# Design review of an antibody Fv against a DUF6950 protein

The target is a DUF6950 domain-containing protein from Pseudosulfitobacter pseudonitzschiae. Its site combines loops with parts of helices and is rich in charged and polar side chains.

Target sequence: MTGIARLPDWRQRLQTYIQDVSRTPFEEGVNDCALFLAGGVAAMTGVDYGAPFRGRYTTIRGGLRVLRRAGFEDHVALAQHHLAAKPVAFANVGDGAIVLSGNERALGIVQGPNVFVLRPEGLGHVPLAAAHSVLVV

Starting Fv: VH: QVQLVQSGAEVKKPGASVKVSCKASGYSFSLSLMHWVRQAPGQRPEWMGWILIRFGSTKYSQKFQDRVNLTRDTSASTVFMELINLRFEDTAIYYCIRSPNDYPWGQGTLVTVSS VL: EIVLTQSPLSLPVTLGQPASISCRSSQDLTDLPGKNMLNWFQQRPGQSPRRLIYKASNRDSGVPDRFSGSGSGTDFTLRISRVEAEDIGVYYCMQTYEYPLTFGQGTRLEIK

Numbering is sequential along each chain and follows no antibody scheme. One stretch of the site runs from target Y17 to N31 and includes the acidic D20 and E27 and the nonpolar V30. Another, from target R54 to R61, is largely basic and polar. All structures and binding outcomes described here are computed, and none has been measured. Each step is compared with the reference, the best design up to that point.

Step 1. Heavy-chain S28N changes a CDR-H1 serine that only grazes target D20. The variant scores below the reference and is dropped. Asparagine makes the same marginal contact, while light-chain Y97 loses its hydrogen bond to target R61. That distant change may contribute, but the local contacts do not explain the result.

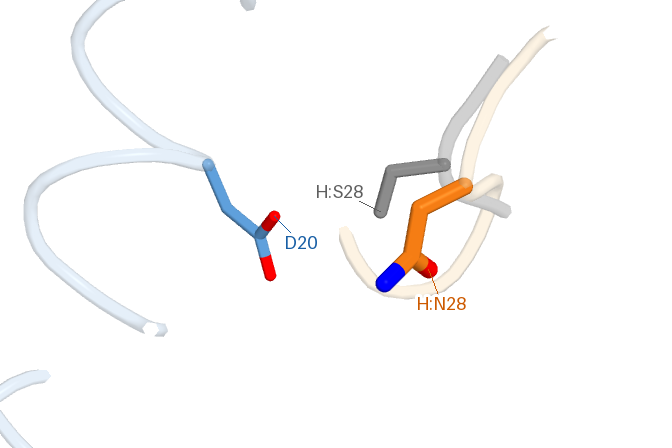
Heavy-chain S28N is shown with target D20, the old side chain in gray, the new one in orange and the target in blue. Dashes in these pictures mark polar contacts in a single prediction; the discussion ignores those that don't recur across predictions.

Step 2. Light-chain L32T replaces a CDR-L1 leucine that rests against target I60. The prediction is essentially unchanged, and leucine stays. The smaller, more polar threonine just brushes I60, and heavy-chain P100 loses contact with target P25. Close packing at light-chain 32 therefore seems to matter little.

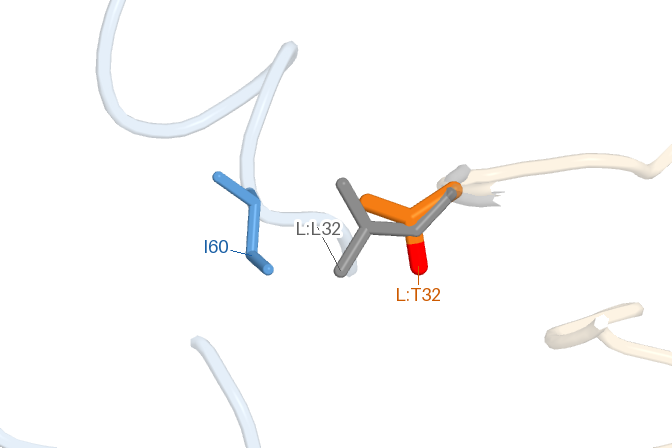
Light-chain L32T is shown with target I60.

Step 3. Light-chain D31R reverses the charge of a CDR-L1 aspartate that lies against target T59 and I60 and hydrogen-bonds to the backbone of I60 and R61. The result is a large predicted loss, so the edit is discarded. The variant cannot be placed reliably on the target, which leaves its contacts unknown. A short carboxylate is well suited to accepting hydrogen bonds from backbone amides. Arginine probably forfeits that role while bringing bulk and positive charge toward target R61.

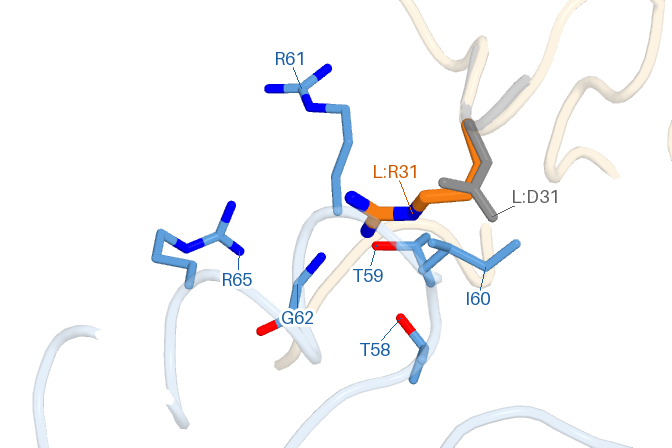
Light-chain D31R, laid onto the earlier design's pose, is shown with target T58, T59, I60, R61, G62 and R65.

Step 4. Light-chain Y99G acts on a CDR-L3 tyrosine that leans on target T58. It comes out far behind in the prediction, and tyrosine is retained. Glycine has no lasting contact with the target, and the backbone hydrogen bond from heavy-chain T58 to target R56 disappears. Backbone hydrogen bonds appear from heavy-chain N101 to target E27 and from light-chain E98 to target T58, and E98 forms a salt bridge with target R65. These polar contacts apparently cannot replace the packing of the ring, and glycine may also loosen the loop.

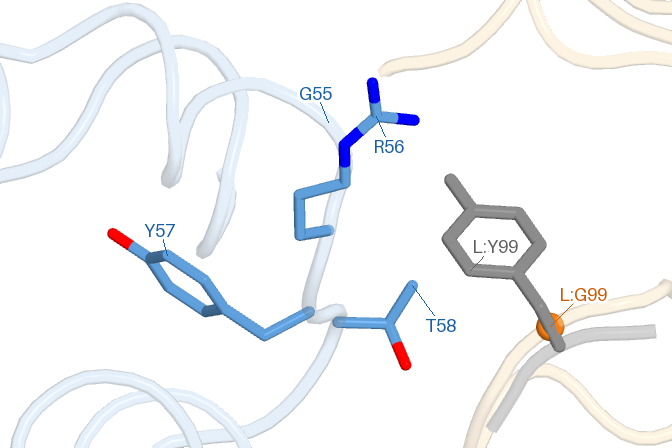
Light-chain Y99G is shown with target G55, R56, Y57 and T58.

Step 5. Heavy-chain F55Y adds a hydroxyl to a CDR-H2 ring that sits against target D48 and R54. The variant outperforms the reference in silico and takes its place. Tyrosine keeps the contact with target R54, gives up the one with D48 and shows no new hydrogen bond. A more polar ring may suit these charged surroundings, although the contacts alone do not account for the gain.

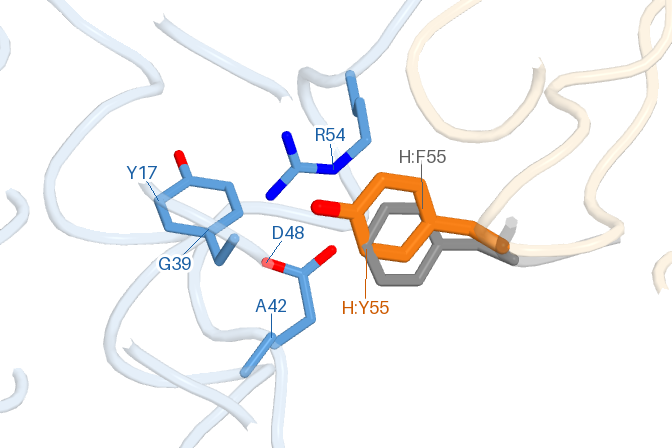
Heavy-chain F55Y is shown with target Y17, G39, A42, D48 and R54.

Step 6. Heavy-chain S28N+D102Y changes the CDR-H1 serine, now in light contact with target D20 and R23, and a CDR-H3 aspartate with no persistent target contact. The pair brings a predicted gain, and both edits carry forward. Heavy-chain N28 hydrogen-bonds to D20 and lies along R23, while heavy-chain Y102 skims target T58. Elsewhere in the heavy chain, W50 gains a hydrogen bond to the backbone of target G55, S99 replaces Y103 as the hydrogen-bond partner of target E27, and P100 loses contact with target T24 and V30. Removing a negative charge may help CDR-H3 settle beside E27. Neither edit can take the credit, however, since S28N alone underperforms on the starting design and D102Y is not tested alone.

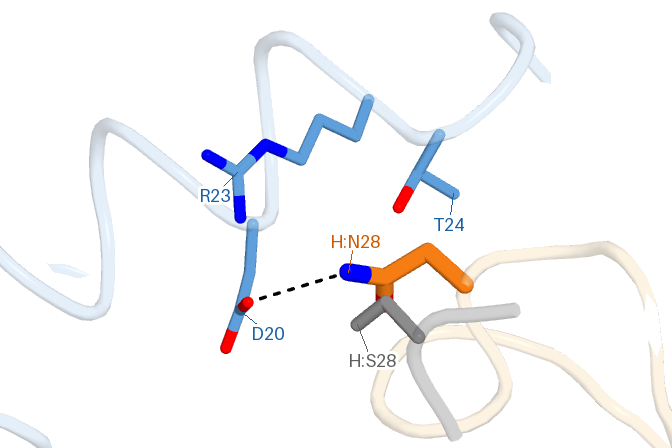
Heavy-chain S28N is shown with target D20, R23 and T24.

Step 7. Light-chain L32I swaps the leucine beside target I60 for its isomer. The variant scores level with the reference and is not adopted. Isoleucine preserves the I60 contact. Together with the threonine in step 2, this suggests a position that tolerates modest changes in shape and polarity.

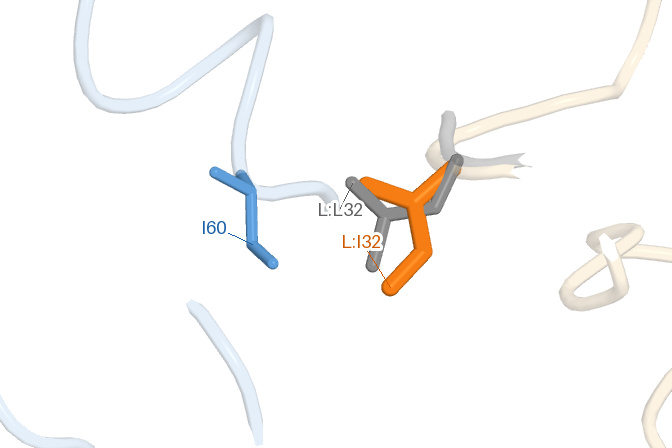
Light-chain L32I is shown with target I60.

Step 8. Heavy-chain N28Q lengthens the amide side chain that hydrogen-bonds to target D20 and touches R23. There is no clear predicted gain or loss, so asparagine remains. Glutamine keeps both interactions and adds packing against D20. Either amide can apparently reach this helix, and the extra contact may be offset by the cost of ordering a longer side chain.

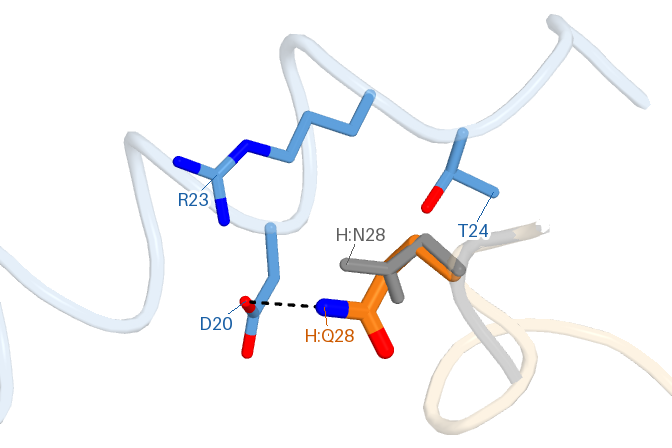
Heavy-chain N28Q is shown with target D20, R23 and T24.

Step 9. Heavy-chain L33M replaces a CDR-H1 leucine in contact with target V30. It comes out ahead in the prediction and becomes the reference. Methionine meets the same valine, so no new partner explains the result. Its unbranched, flexible side chain may simply fit this small nonpolar patch more closely.

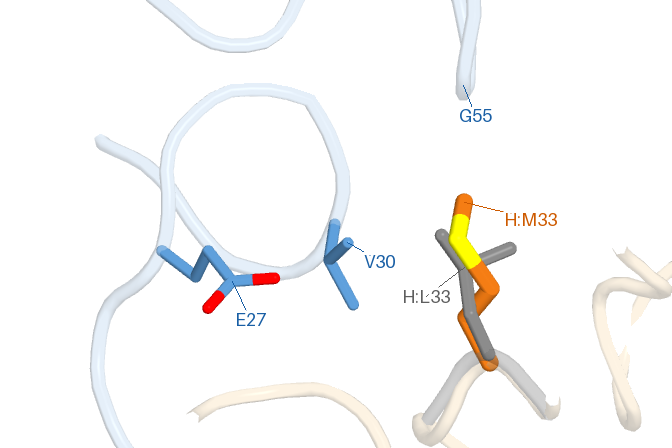
Heavy-chain L33M is shown with target E27, V30 and G55.

Step 10. Heavy-chain N28R+P100H alters the asparagine that engages target D20 and R23, along with a CDR-H3 proline set against target P25 and E27. The pair roughly ties with the reference, and neither edit is kept. Arginine forms a salt bridge with D20 but also lies against the like-charged R23, while histidine holds P25 and loses E27. Attraction and repulsion may cancel at heavy-chain 28, or one edit may mask the other.

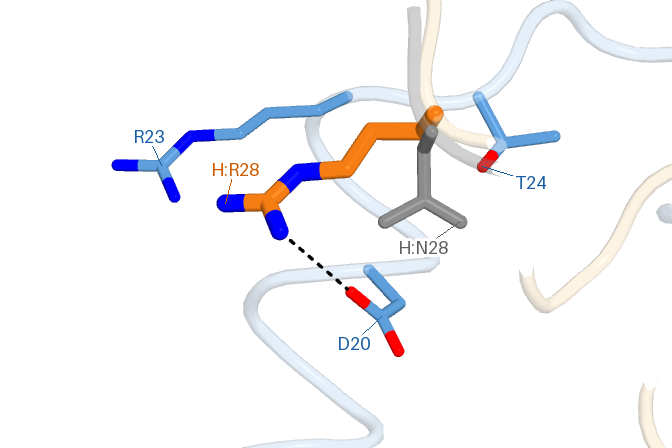
Heavy-chain N28R is shown with target D20, R23 and T24.

Step 11. Light-chain Y97N changes a CDR-L3 tyrosine that touches target T59 and makes a backbone hydrogen bond to target T58. The prediction hardly moves, and the reference stands. Asparagine loses the T59 contact but retains the hydrogen bond. The main chain probably matters more here than the ring does.

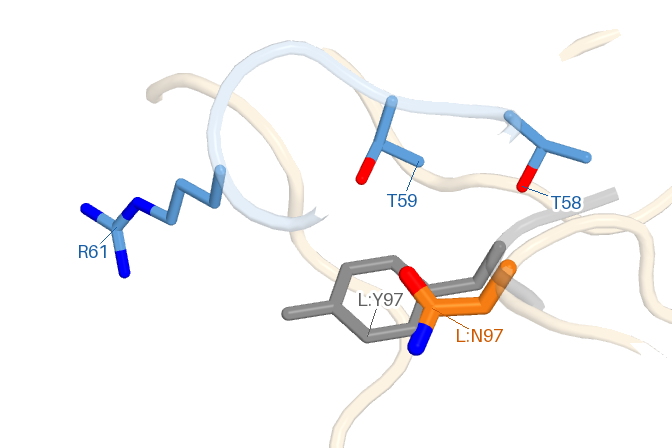
Light-chain Y97N is shown with target T58, T59 and R61.

Step 12. Heavy-chain Y55L puts an aliphatic side chain in place of the ring beside target R54. The variant underperforms in silico, so tyrosine stays. Leucine contacts target A51 and R54, and the neighbouring heavy-chain R54 gains a salt bridge with target D48 while approaching the like-charged target R54. Heavy-chain N28 and L31 lose their contacts with target R23 and T24 respectively, and heavy-chain W50 loses its hydrogen bond to target G55. A flat, polar ring plausibly suits the target's arginine better and may help keep the surrounding loops in position.

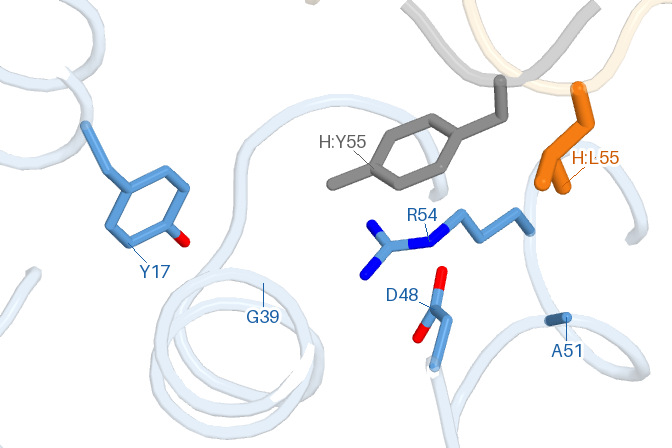
Heavy-chain Y55L is shown with target Y17, G39, D48, A51 and R54.

Step 13. Heavy-chain M33Y introduces a ring where methionine meets target V30. It scores far below the reference and is set aside. Tyrosine touches target V30, R54 and G55 and hydrogen-bonds to the backbone of target G29 and G55. Heavy-chain N101 also reaches target P25, heavy-chain Y102 hydrogen-bonds to target E27, and light-chain K35 pairs with target E28, whereas heavy-chain L31 loses target Y17. These mostly added contacts do not explain the loss. The rigid ring may crowd the space between the target's loops or bury polar groups at a cost.

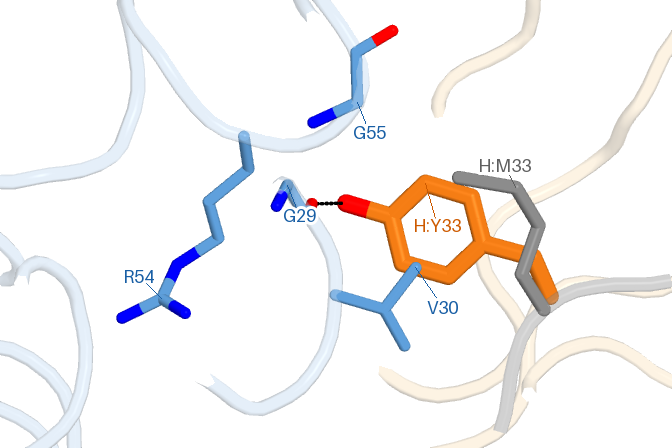
Heavy-chain M33Y is shown with target G29, V30, R54 and G55.

Step 14. Heavy-chain N28A+L31Q changes the asparagine at target D20 and R23 and a CDR-H1 leucine that lies across target Y17, D20, V21 and T24. The outcome is about even in the prediction, and the reference is unchanged. Alanine still touches D20 and R23 but lacks the hydrogen bond. Glutamine keeps D20, V21 and T24, loses Y17 and hydrogen-bonds to target N31. Heavy-chain Y55 and N101 gain contact with target D48 and P25 respectively. The new hydrogen bond may compensate for the old one, or neither may contribute much.

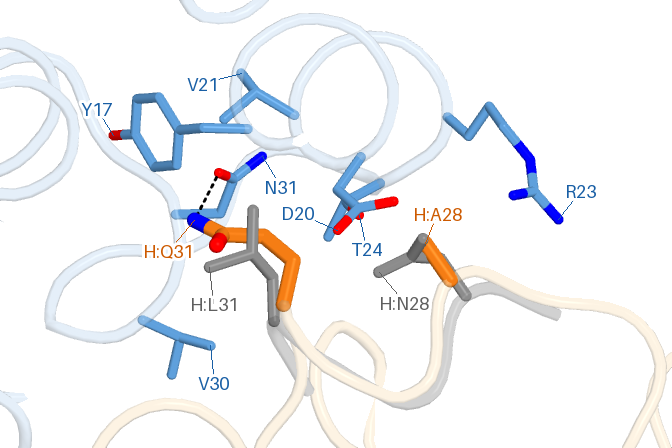
Heavy-chain N28A+L31Q is shown with target Y17, D20, V21, R23, T24, V30 and N31.

The best design is the reference from step 9, which carries heavy-chain S28N+L33M+F55Y+D102Y and the original light chain. It scores far above the starting design, and its interface is modelled with confidence.

Final Fv: VH: QVQLVQSGAEVKKPGASVKVSCKASGYNFSLSMMHWVRQAPGQRPEWMGWILIRYGSTKYSQKFQDRVNLTRDTSASTVFMELINLRFEDTAIYYCIRSPNYYPWGQGTLVTVSS VL: EIVLTQSPLSLPVTLGQPASISCRSSQDLTDLPGKNMLNWFQQRPGQSPRRLIYKASNRDSGVPDRFSGSGSGTDFTLRISRVEAEDIGVYYCMQTYEYPLTFGQGTRLEIK

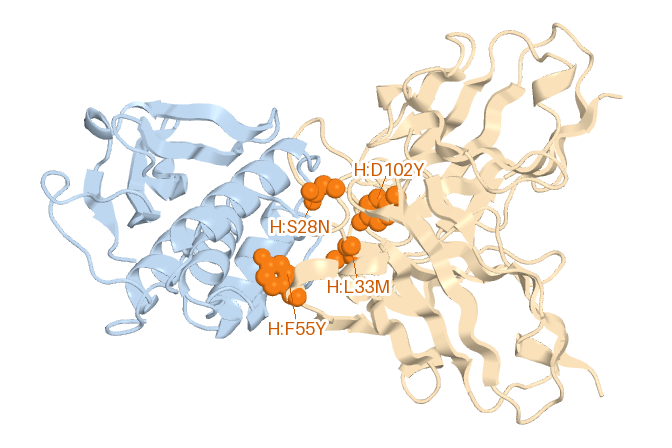
The whole final complex is shown with the target in pale blue, the binder in pale orange and the side chains that differ from the start as orange spheres.

The predictions favor a binder that holds both stretches of the site. At target T58 to R61, they favor a short hydrogen-bond acceptor such as aspartate at light-chain 31 and a tyrosine ring at light-chain 99, alongside backbone hydrogen bonds from light-chain 96 and 97. Target V30 is best matched by a flexible, nonpolar methionine at heavy-chain 33, and target R54 by tyrosine at heavy-chain 55. Heavy-chain N28 and Y102 are favored as a pair. In the final model, heavy-chain L31 and R54 also engage the helix around target D20, heavy-chain W50 holds target G55, and heavy-chain S99 and P100 meet target E27, though no step isolates their contributions.

The substitutions to avoid, on these predictions, are arginine at light-chain 31, glycine at light-chain 99, tyrosine at heavy-chain 33 and, less severely, leucine at heavy-chain 55. Light-chain 32 and 97 appear tolerant, as does heavy-chain 28 in the later designs, but the alternatives tried there bring no further predicted gain. Added contacts are an unreliable guide to predicted binding on this target, and the fit of a side chain's size, shape and charge seems to matter more.